User: The target is a winged helix DNA-binding domain-containing protein: MYNELDPVLSTPVRLAVVSALIKMKQADFSYLMEITKTTQGNLSHQLKKLNEAEYIEVIKTFKGNYPHTICKLTAKGRKAFEKYVEDIKKYLHL
The starting binder is a nanobody, numbered sequentially rather than by an antibody scheme: DVQLVESGGGLVQPGGSLRLSCAASESSFRAFSWAWYRQGPGEQRELVAVITSDGTANYADSVKGRFTISRDNAKNMVYLLMSNLRPEDTAVYYCNRQNRDPWGQGTQVTVSS

Co-folded model of the target and the binder:
Amino acid sequence: MYNELDPVLSTPVRLAVVSALIKMKQADFSYLMEITKTTQGNLSHQLKKLNEAEYIEVIKTFKGNYPHTICKLTAKGRKAFEKYVEDIKKYLHL
Amino acid sequence: DVQLVESGGGLVQPGGSLRLSCAASESSFRAFSWAWYRQGPGEQRELVAVITSDGTANYADSVKGRFTISRDNAKNMVYLLMSNLRPEDTAVYYCNRQNRDPWGQGTQVTVSS
Repeated sequence: MYNELDPVLSTPVRLAVVSALIKMKQADFSYLMEITKTTQGNLSHQLKKLNEAEYIEVIKTFKGNYPHTICKLTAKGRKAFEKYVEDIKKYLHL
Repeated sequence: DVQLVESGGGLVQPGGSLRLSCAASESSFRAFSWAWYRQGPGEQRELVAVITSDGTANYADSVKGRFTISRDNAKNMVYLLMSNLRPEDTAVYYCNRQNRDPWGQGTQVTVSS
């Protein structure tokens, strides 16, 4: 049975962000730019989508005297990713 | 939905101290970062301090060394200890989770010059 894949996670940028955050305590915007290789505007848009779904927490904070944005995976996001992995395994015959 | 109740504001002299409290009705309180914001007369709301779920705190340059943010996960409380207060710190102070609606009514801090 092919279950419907979570549409929030069914884009390369959003999937990559959540996948990276599985392994990391947190990630900043510049790191996420590096690993997703997308534009600043697109990454910002995709992080907003993930935040609206409550899969990630987008934290406005400071690094030294400068504004800084970091992202962390929520428990809901972790569960959604784990389900996505199980669902996609059927598509991949795993 | 989240309900937020800020308290502890008041009138103080320059150099004085206040401790602000924020009661958050959020079942996942410990999982999230919390922050204090302030808004002076005719000004935009600005981030003052943030504390992450692991207890790491960061501050705006204007308040470093004077303000301390903390949290009590057992009581769903966020605190802001303000010391060596200046007239420029006069504002309504709000706590919030990631600049999200809804906001509380805030608590007024007034530092007399």
Where does it sit?

Model: Mainly along the target's strand from Glu57 to Phe62. The binder's CDR1 meets Glu57, its CDR3 meets Glu57 and Val58, and its CDR2 and framework cover the far end. Every structure and verdict on binding here is computed, not measured.

User: Is binding better after changing Phe32 to Ile and Tyr59 to Trp?

Model: No, it's predicted to be far worse. Phe32 in CDR1 rests against the target's Glu57, while Tyr59 in CDR2 grazes its Phe62. With both replaced, the model finds no reliable placement, and this trial can't apportion the blame.

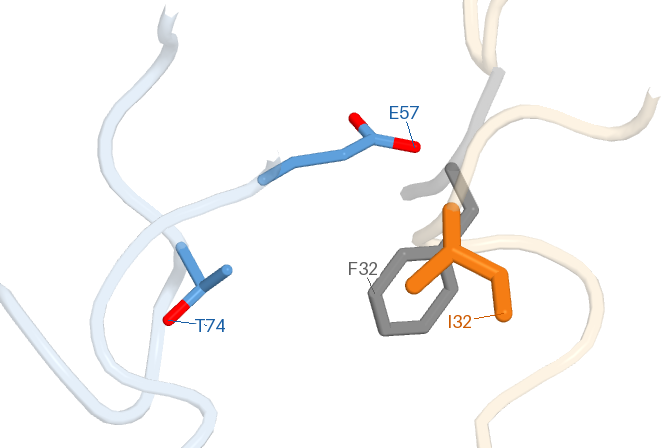
Phe32 to Ile beside Glu57 and Thr74, with the old side chain gray, the new one orange and target residues blue. Each close-up shows one of several predicted models, with close polar atoms joined by dashes; the text follows the consensus of the predictions, so the two can differ.

User: Would Gln98 to Gly, in CDR3, hurt the binder's grip?

Model: No, it should improve it greatly, making this the best design so far. Gln98 lies against the target's Glu57 and hydrogen-bonds to its Val58 backbone; glycine only brushes that area. Some CDR2 and framework contacts go, but the binder's Ser28 and Phe32 reach the target's Glu54. Removing the side chain probably lets the loops settle differently.

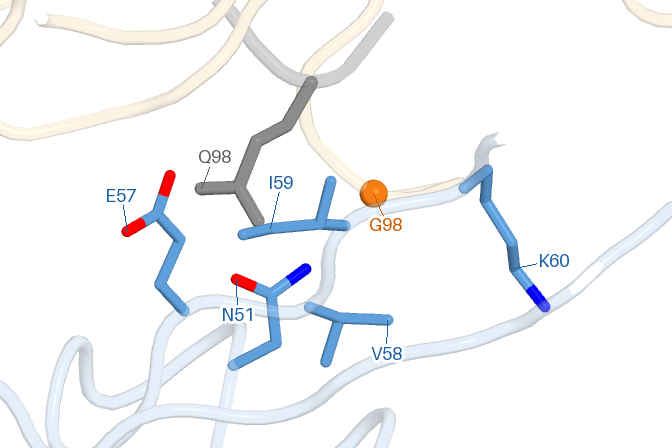
Gln98 to Gly, with the target's Asn51 and Glu57 to Lys60.

User: Is changing both Arg100 and Asp101 to Lys a downgrade?

Model: Yes, a large predicted downgrade. In CDR3, Arg100 leans on the target's Glu52 and Asp101 forms a salt bridge with its Lys48. Lys100 makes only glancing contact, and Lys101 none that lasts. Putting a positive charge near Lys48 plausibly hurts, though neither change is isolated.

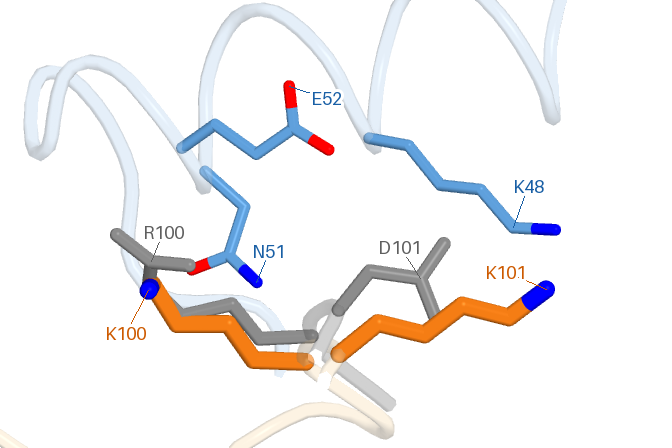
Arg100 to Lys and Asp101 to Lys, near the target's Lys48, Asn51 and Glu52.

User: Does Ser33 to Ala, in CDR1, improve binding?

Model: Yes, the prediction improves, and Ala33 is carried forward. Serine's side-chain hydrogen bond to the target's Glu57 disappears, while the backbone bond to Glu57 and the packing against Ile59 remain. A methyl group may suit that greasy neighbor better than a hydroxyl, which is costly to strip of water.

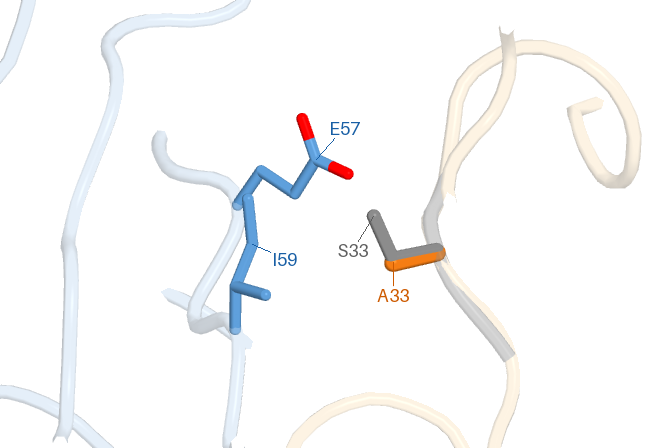
Ser33 to Ala, beside the target's Glu57 and Ile59.

User: Would Ala31 to Ile together with Asn99 to Glu weaken the grip?

Model: No, the pair should strengthen it, and both join the best design so far. Ile31 in CDR1 skims the target's Thr74 as well as the Glu57 that alanine touches. Glu99 in CDR3 lies against the target's Lys60, as asparagine does. Opposite charges may help, but no salt bridge appears, and neither change can claim the credit alone.

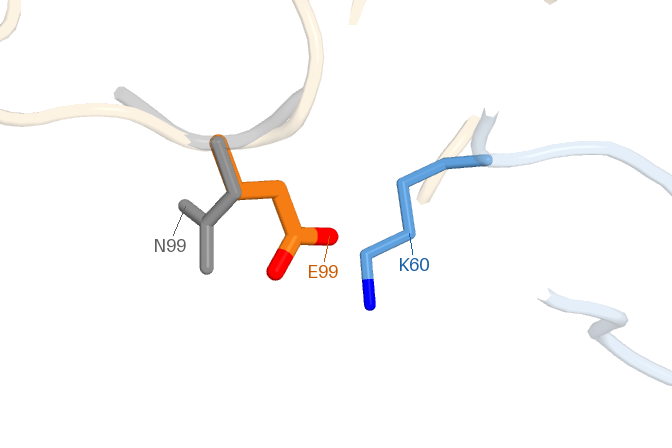
Asn99 to Glu, beside the target's Lys60.

User: Should Ala33 back to Ser, plus Arg100 to Phe, count as a step down?

Model: Yes, a steep one in the predictions. Ser33 regains its side-chain bond to the target's Glu57 but loses the backbone bond. Arg100 hardly touches the target, whereas Phe100 presses against its Leu47, Lys48, Asn51 and Val58. Meanwhile the binder's Phe32 leaves Glu54 and Glu57, so the new packing seems to disturb the old.

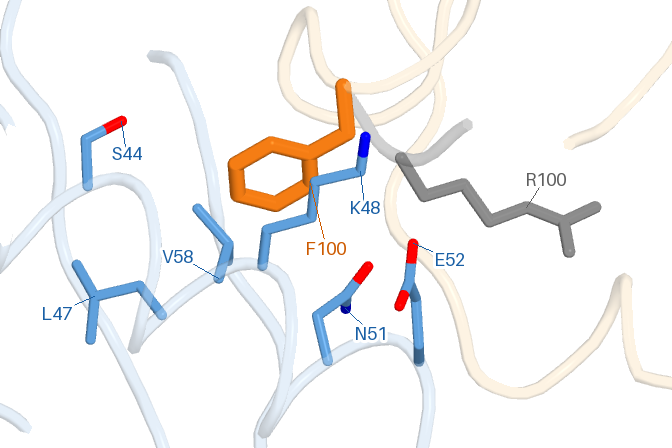
Arg100 to Phe, among the target's Leu47, Lys48, Asn51 and Val58.

User: Is binding better with Arg100 to Phe alone?

Model: No, it's predicted to be worse, though less so than with Ser33 included. The ring again finds the target's Lys48, Asn51 and Val58, but the binder's Arg97 loses its backbone-mediated hydrogen bonds with Asn51, and Phe32 slips off Glu57. The added hydrophobic contact apparently doesn't repay those losses.

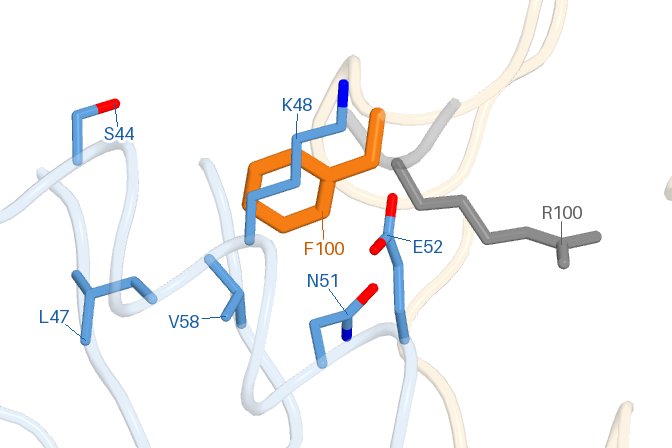
Arg100 to Phe, facing the target's Lys48, Asn51 and Val58.

User: Would Arg97 to Gln, in CDR3, loosen the hold?

Model: Yes, it should weaken binding. Arg97 makes a network of hydrogen bonds with the target's Asn51 and a salt bridge with its Glu54. Glutamine, shorter and neutral, keeps only a side-chain bond to Asn51. The bridge from the binder's Asp101 to Lys48 also goes, suggesting that arginine helps position the loop.

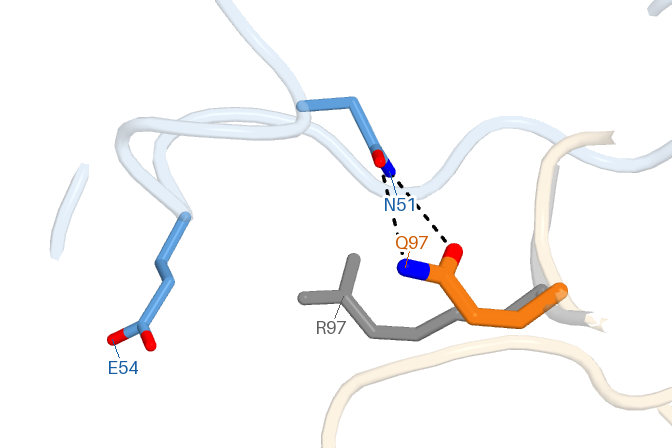
Arg97 to Gln, with the target's Asn51 and Glu54.

User: Is Ser28 to Asn, combined with Arg100 to Phe, a downgrade?

Model: Yes, a large one by prediction. Asn28 in CDR1 preserves serine's hydrogen bond to the target's Glu54 and adds packing there. Phe100 sits much as before, again with Arg97's backbone bond to the target's Asn51 lost. The contacts don't clearly explain why the pair fares worse than Phe100 alone.

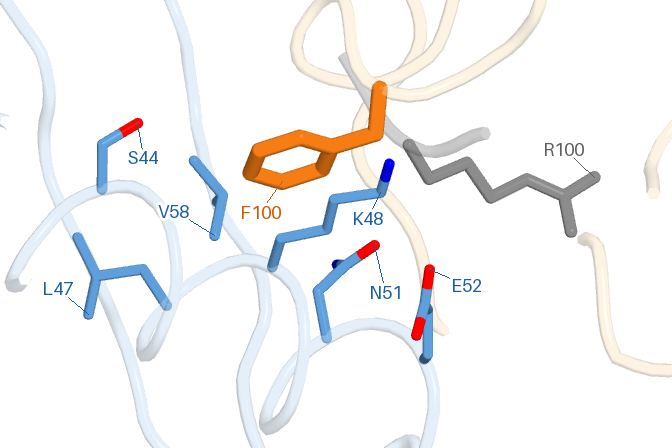
Arg100 to Phe, near the target's Lys48, Asn51 and Val58.

User: Is binding better after Phe32 to Met?

Model: No, the model makes it worse. The phenylalanine spans the target's Glu54 and Glu57, while methionine keeps only Glu54. The binder's Asp61, Arg97 and Asp101 also lose polar contacts. A broad, rigid ring probably braces this surface better than a flexible chain.

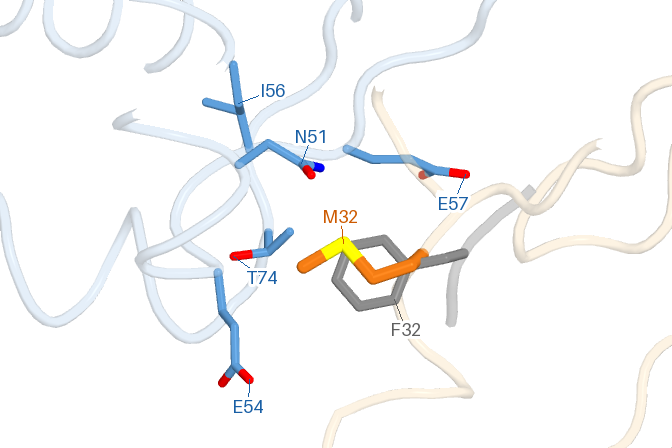
Phe32 to Met, with the target's Glu54, Glu57 and neighbors.

User: Would Ser28 to Asn by itself hurt the grip?

Model: No, binding should hold about steady, so Ser28 stays. Both small polar side chains can donate a hydrogen bond to the target's Glu54, and asparagine's extra packing brings no evident benefit.

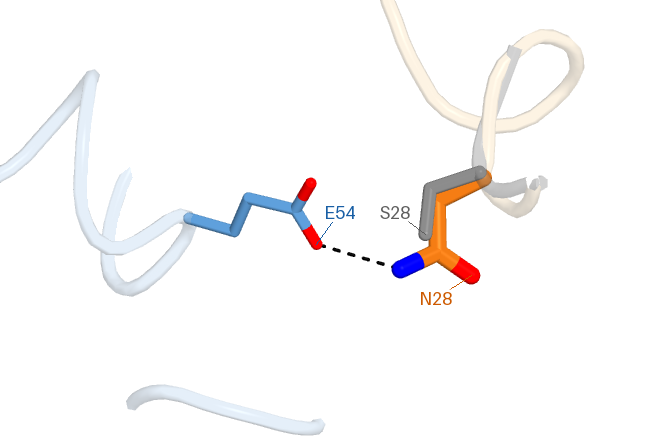
Ser28 to Asn, beside the target's Glu54.

User: Should Glu99 to Leu be considered a downgrade?

Model: Yes, a large predicted one. Glutamate lies against the target's Lys60, but leucine turns to its Leu47, Lys48 and Val58. The binder's Arg97 loses its backbone bond to Asn51 and its salt bridge to Glu54. As with Phe100, a greasy side chain reaching this patch seems to pull CDR3 out of place.

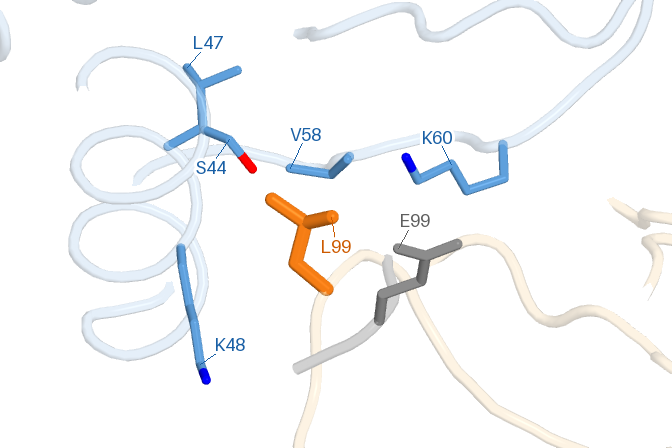
Glu99 to Leu, with the target's Leu47, Lys48, Val58 and Lys60.

User: Is binding better with Ile31 to Thr and Gly98 to Pro?

Model: No, it's expected to be far worse. Thr31 touches the target only lightly, as isoleucine does. Pro98 presses on the target's Val58 and Lys60, which glycine merely skims, and the binder's Phe32 loses both Glu54 and Glu57. Proline's bulk and stiff backbone are plausible causes, but the two changes aren't separated.

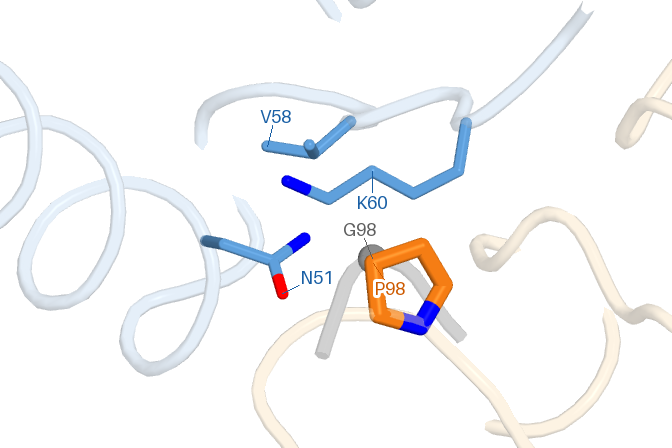
Gly98 to Pro, near the target's Asn51, Val58 and Lys60.

User: Would Gly98 to Val hurt the grip?

Model: Yes, it should weaken it severely, and no dependable pose emerges. Glycine sits close to the target's Asn51, Val58 and Lys60, where there may be no room for a branched side chain.

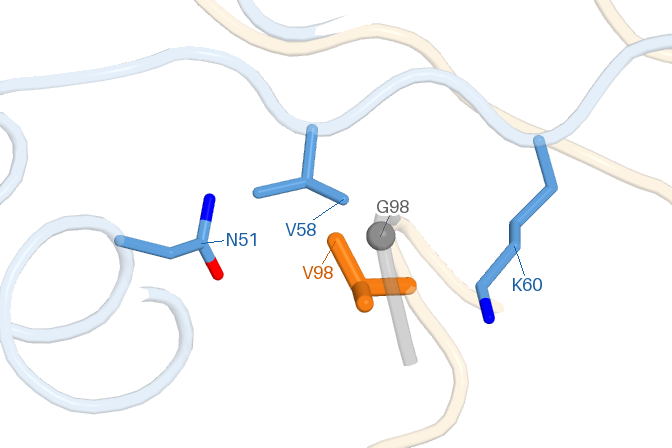
Gly98 to Val, with the target's Asn51, Val58 and Lys60.

User: Is returning Gly98 to Gln a downgrade?

Model: Yes, a large one in the model. Glutamine packs along the target's Val58 to Lys60 and hydrogen-bonds to the Lys60 backbone, much more contact than glycine makes. Yet the binder's Phe32 loses Glu57, and Arg97 loses its backbone bond to Asn51. A side chain here appears to compromise better contacts elsewhere.

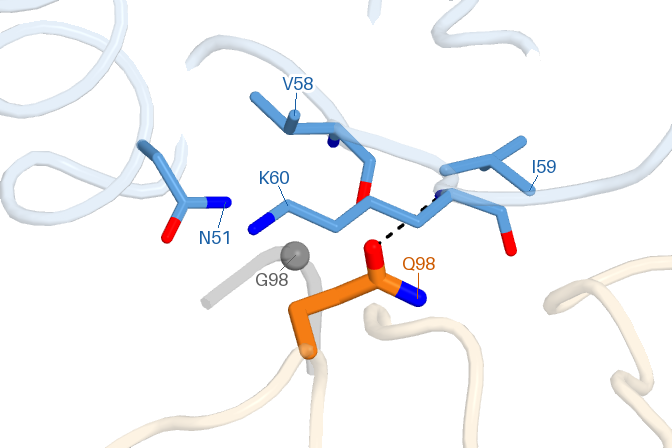
Gly98 to Gln, with the target's Asn51, Val58, Ile59 and Lys60.

User: Is binding better after Phe32 to Ile alone?

Model: No, it's predicted to be far worse, with no trustworthy pose. Isoleucine is hydrophobic too, but its short, branched shape probably can't replace the ring across the target's Glu54 and Glu57. This change might therefore account for the first trial's result, although the surrounding sequence differs.

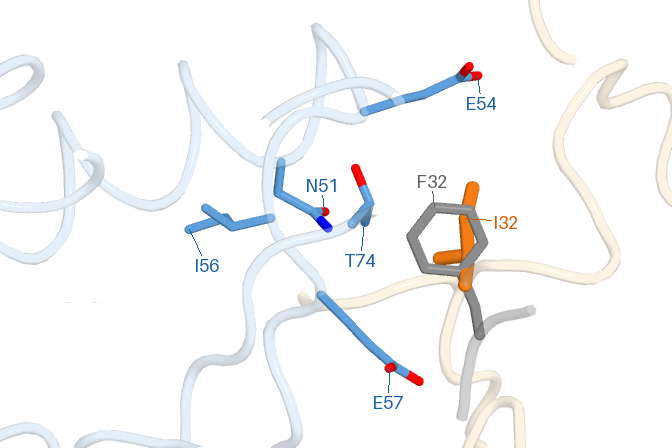
Phe32 to Ile, with the target's Glu54, Glu57 and neighbors.

User: Would Ser28 to Leu weaken the hold?

Model: Yes, sharply, according to the model, which can't place the binder convincingly. Serine and asparagine both hydrogen-bond to the target's Glu54. Leucine's side chain cannot, and would probably put hydrocarbon against that charge.

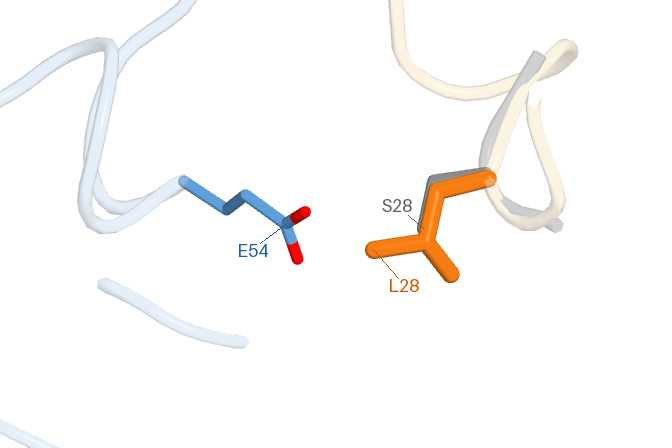
Ser28 to Leu, beside the target's Glu54.

User: Which design comes out best overall?

Model: The one carrying Ala31 to Ile, Ser33 to Ala, Gln98 to Gly and Asn99 to Glu. It is predicted to bind far better than the start, with a confidently modelled interface.
Its sequence is: DVQLVESGGGLVQPGGSLRLSCAASESSFRIFAWAWYRQGPGEQRELVAVITSDGTANYADSVKGRFTISRDNAKNMVYLLMSNLRPEDTAVYYCNRGERDPWGQGTQVTVSS

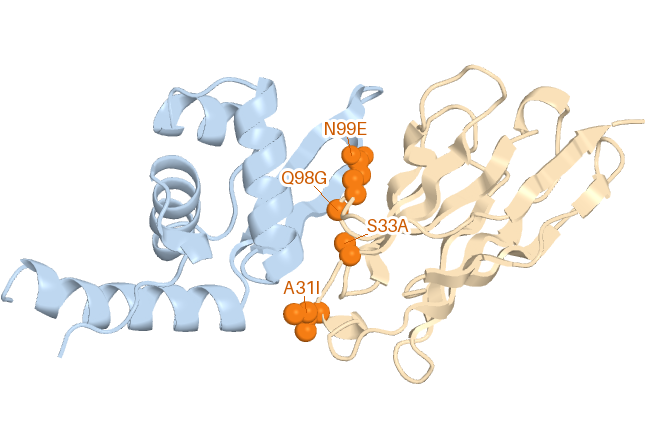
The final complex, with the target pale blue, the binder pale orange and the changed side chains as orange spheres.

User: What does this target want from a binder?

Model: In CDR1, the predictions favor a small hydrogen-bond donor at 28 for the target's Glu54, a phenylalanine ring at 32 across Glu54 and Glu57, and alanine at 33, against Ile59 with its backbone bonded to Glu57. In CDR3, they favor arginine at 97 for the target's Asn51 and Glu54, glycine at 98, a polar residue such as glutamate at 99 beside Lys60, and probably an acid at 101 for Lys48. The binder's Leu47, Val50, Ala60 and Asp61, never varied here, hold the stretch from the target's Lys60 to Asn65.

They disfavor bulk at 98, losing the ring at 32, and large hydrophobic side chains at 28, 99 or 100. Extra local contact is a poor bargain when it displaces Phe32 or breaks the hydrogen bonds around Arg97.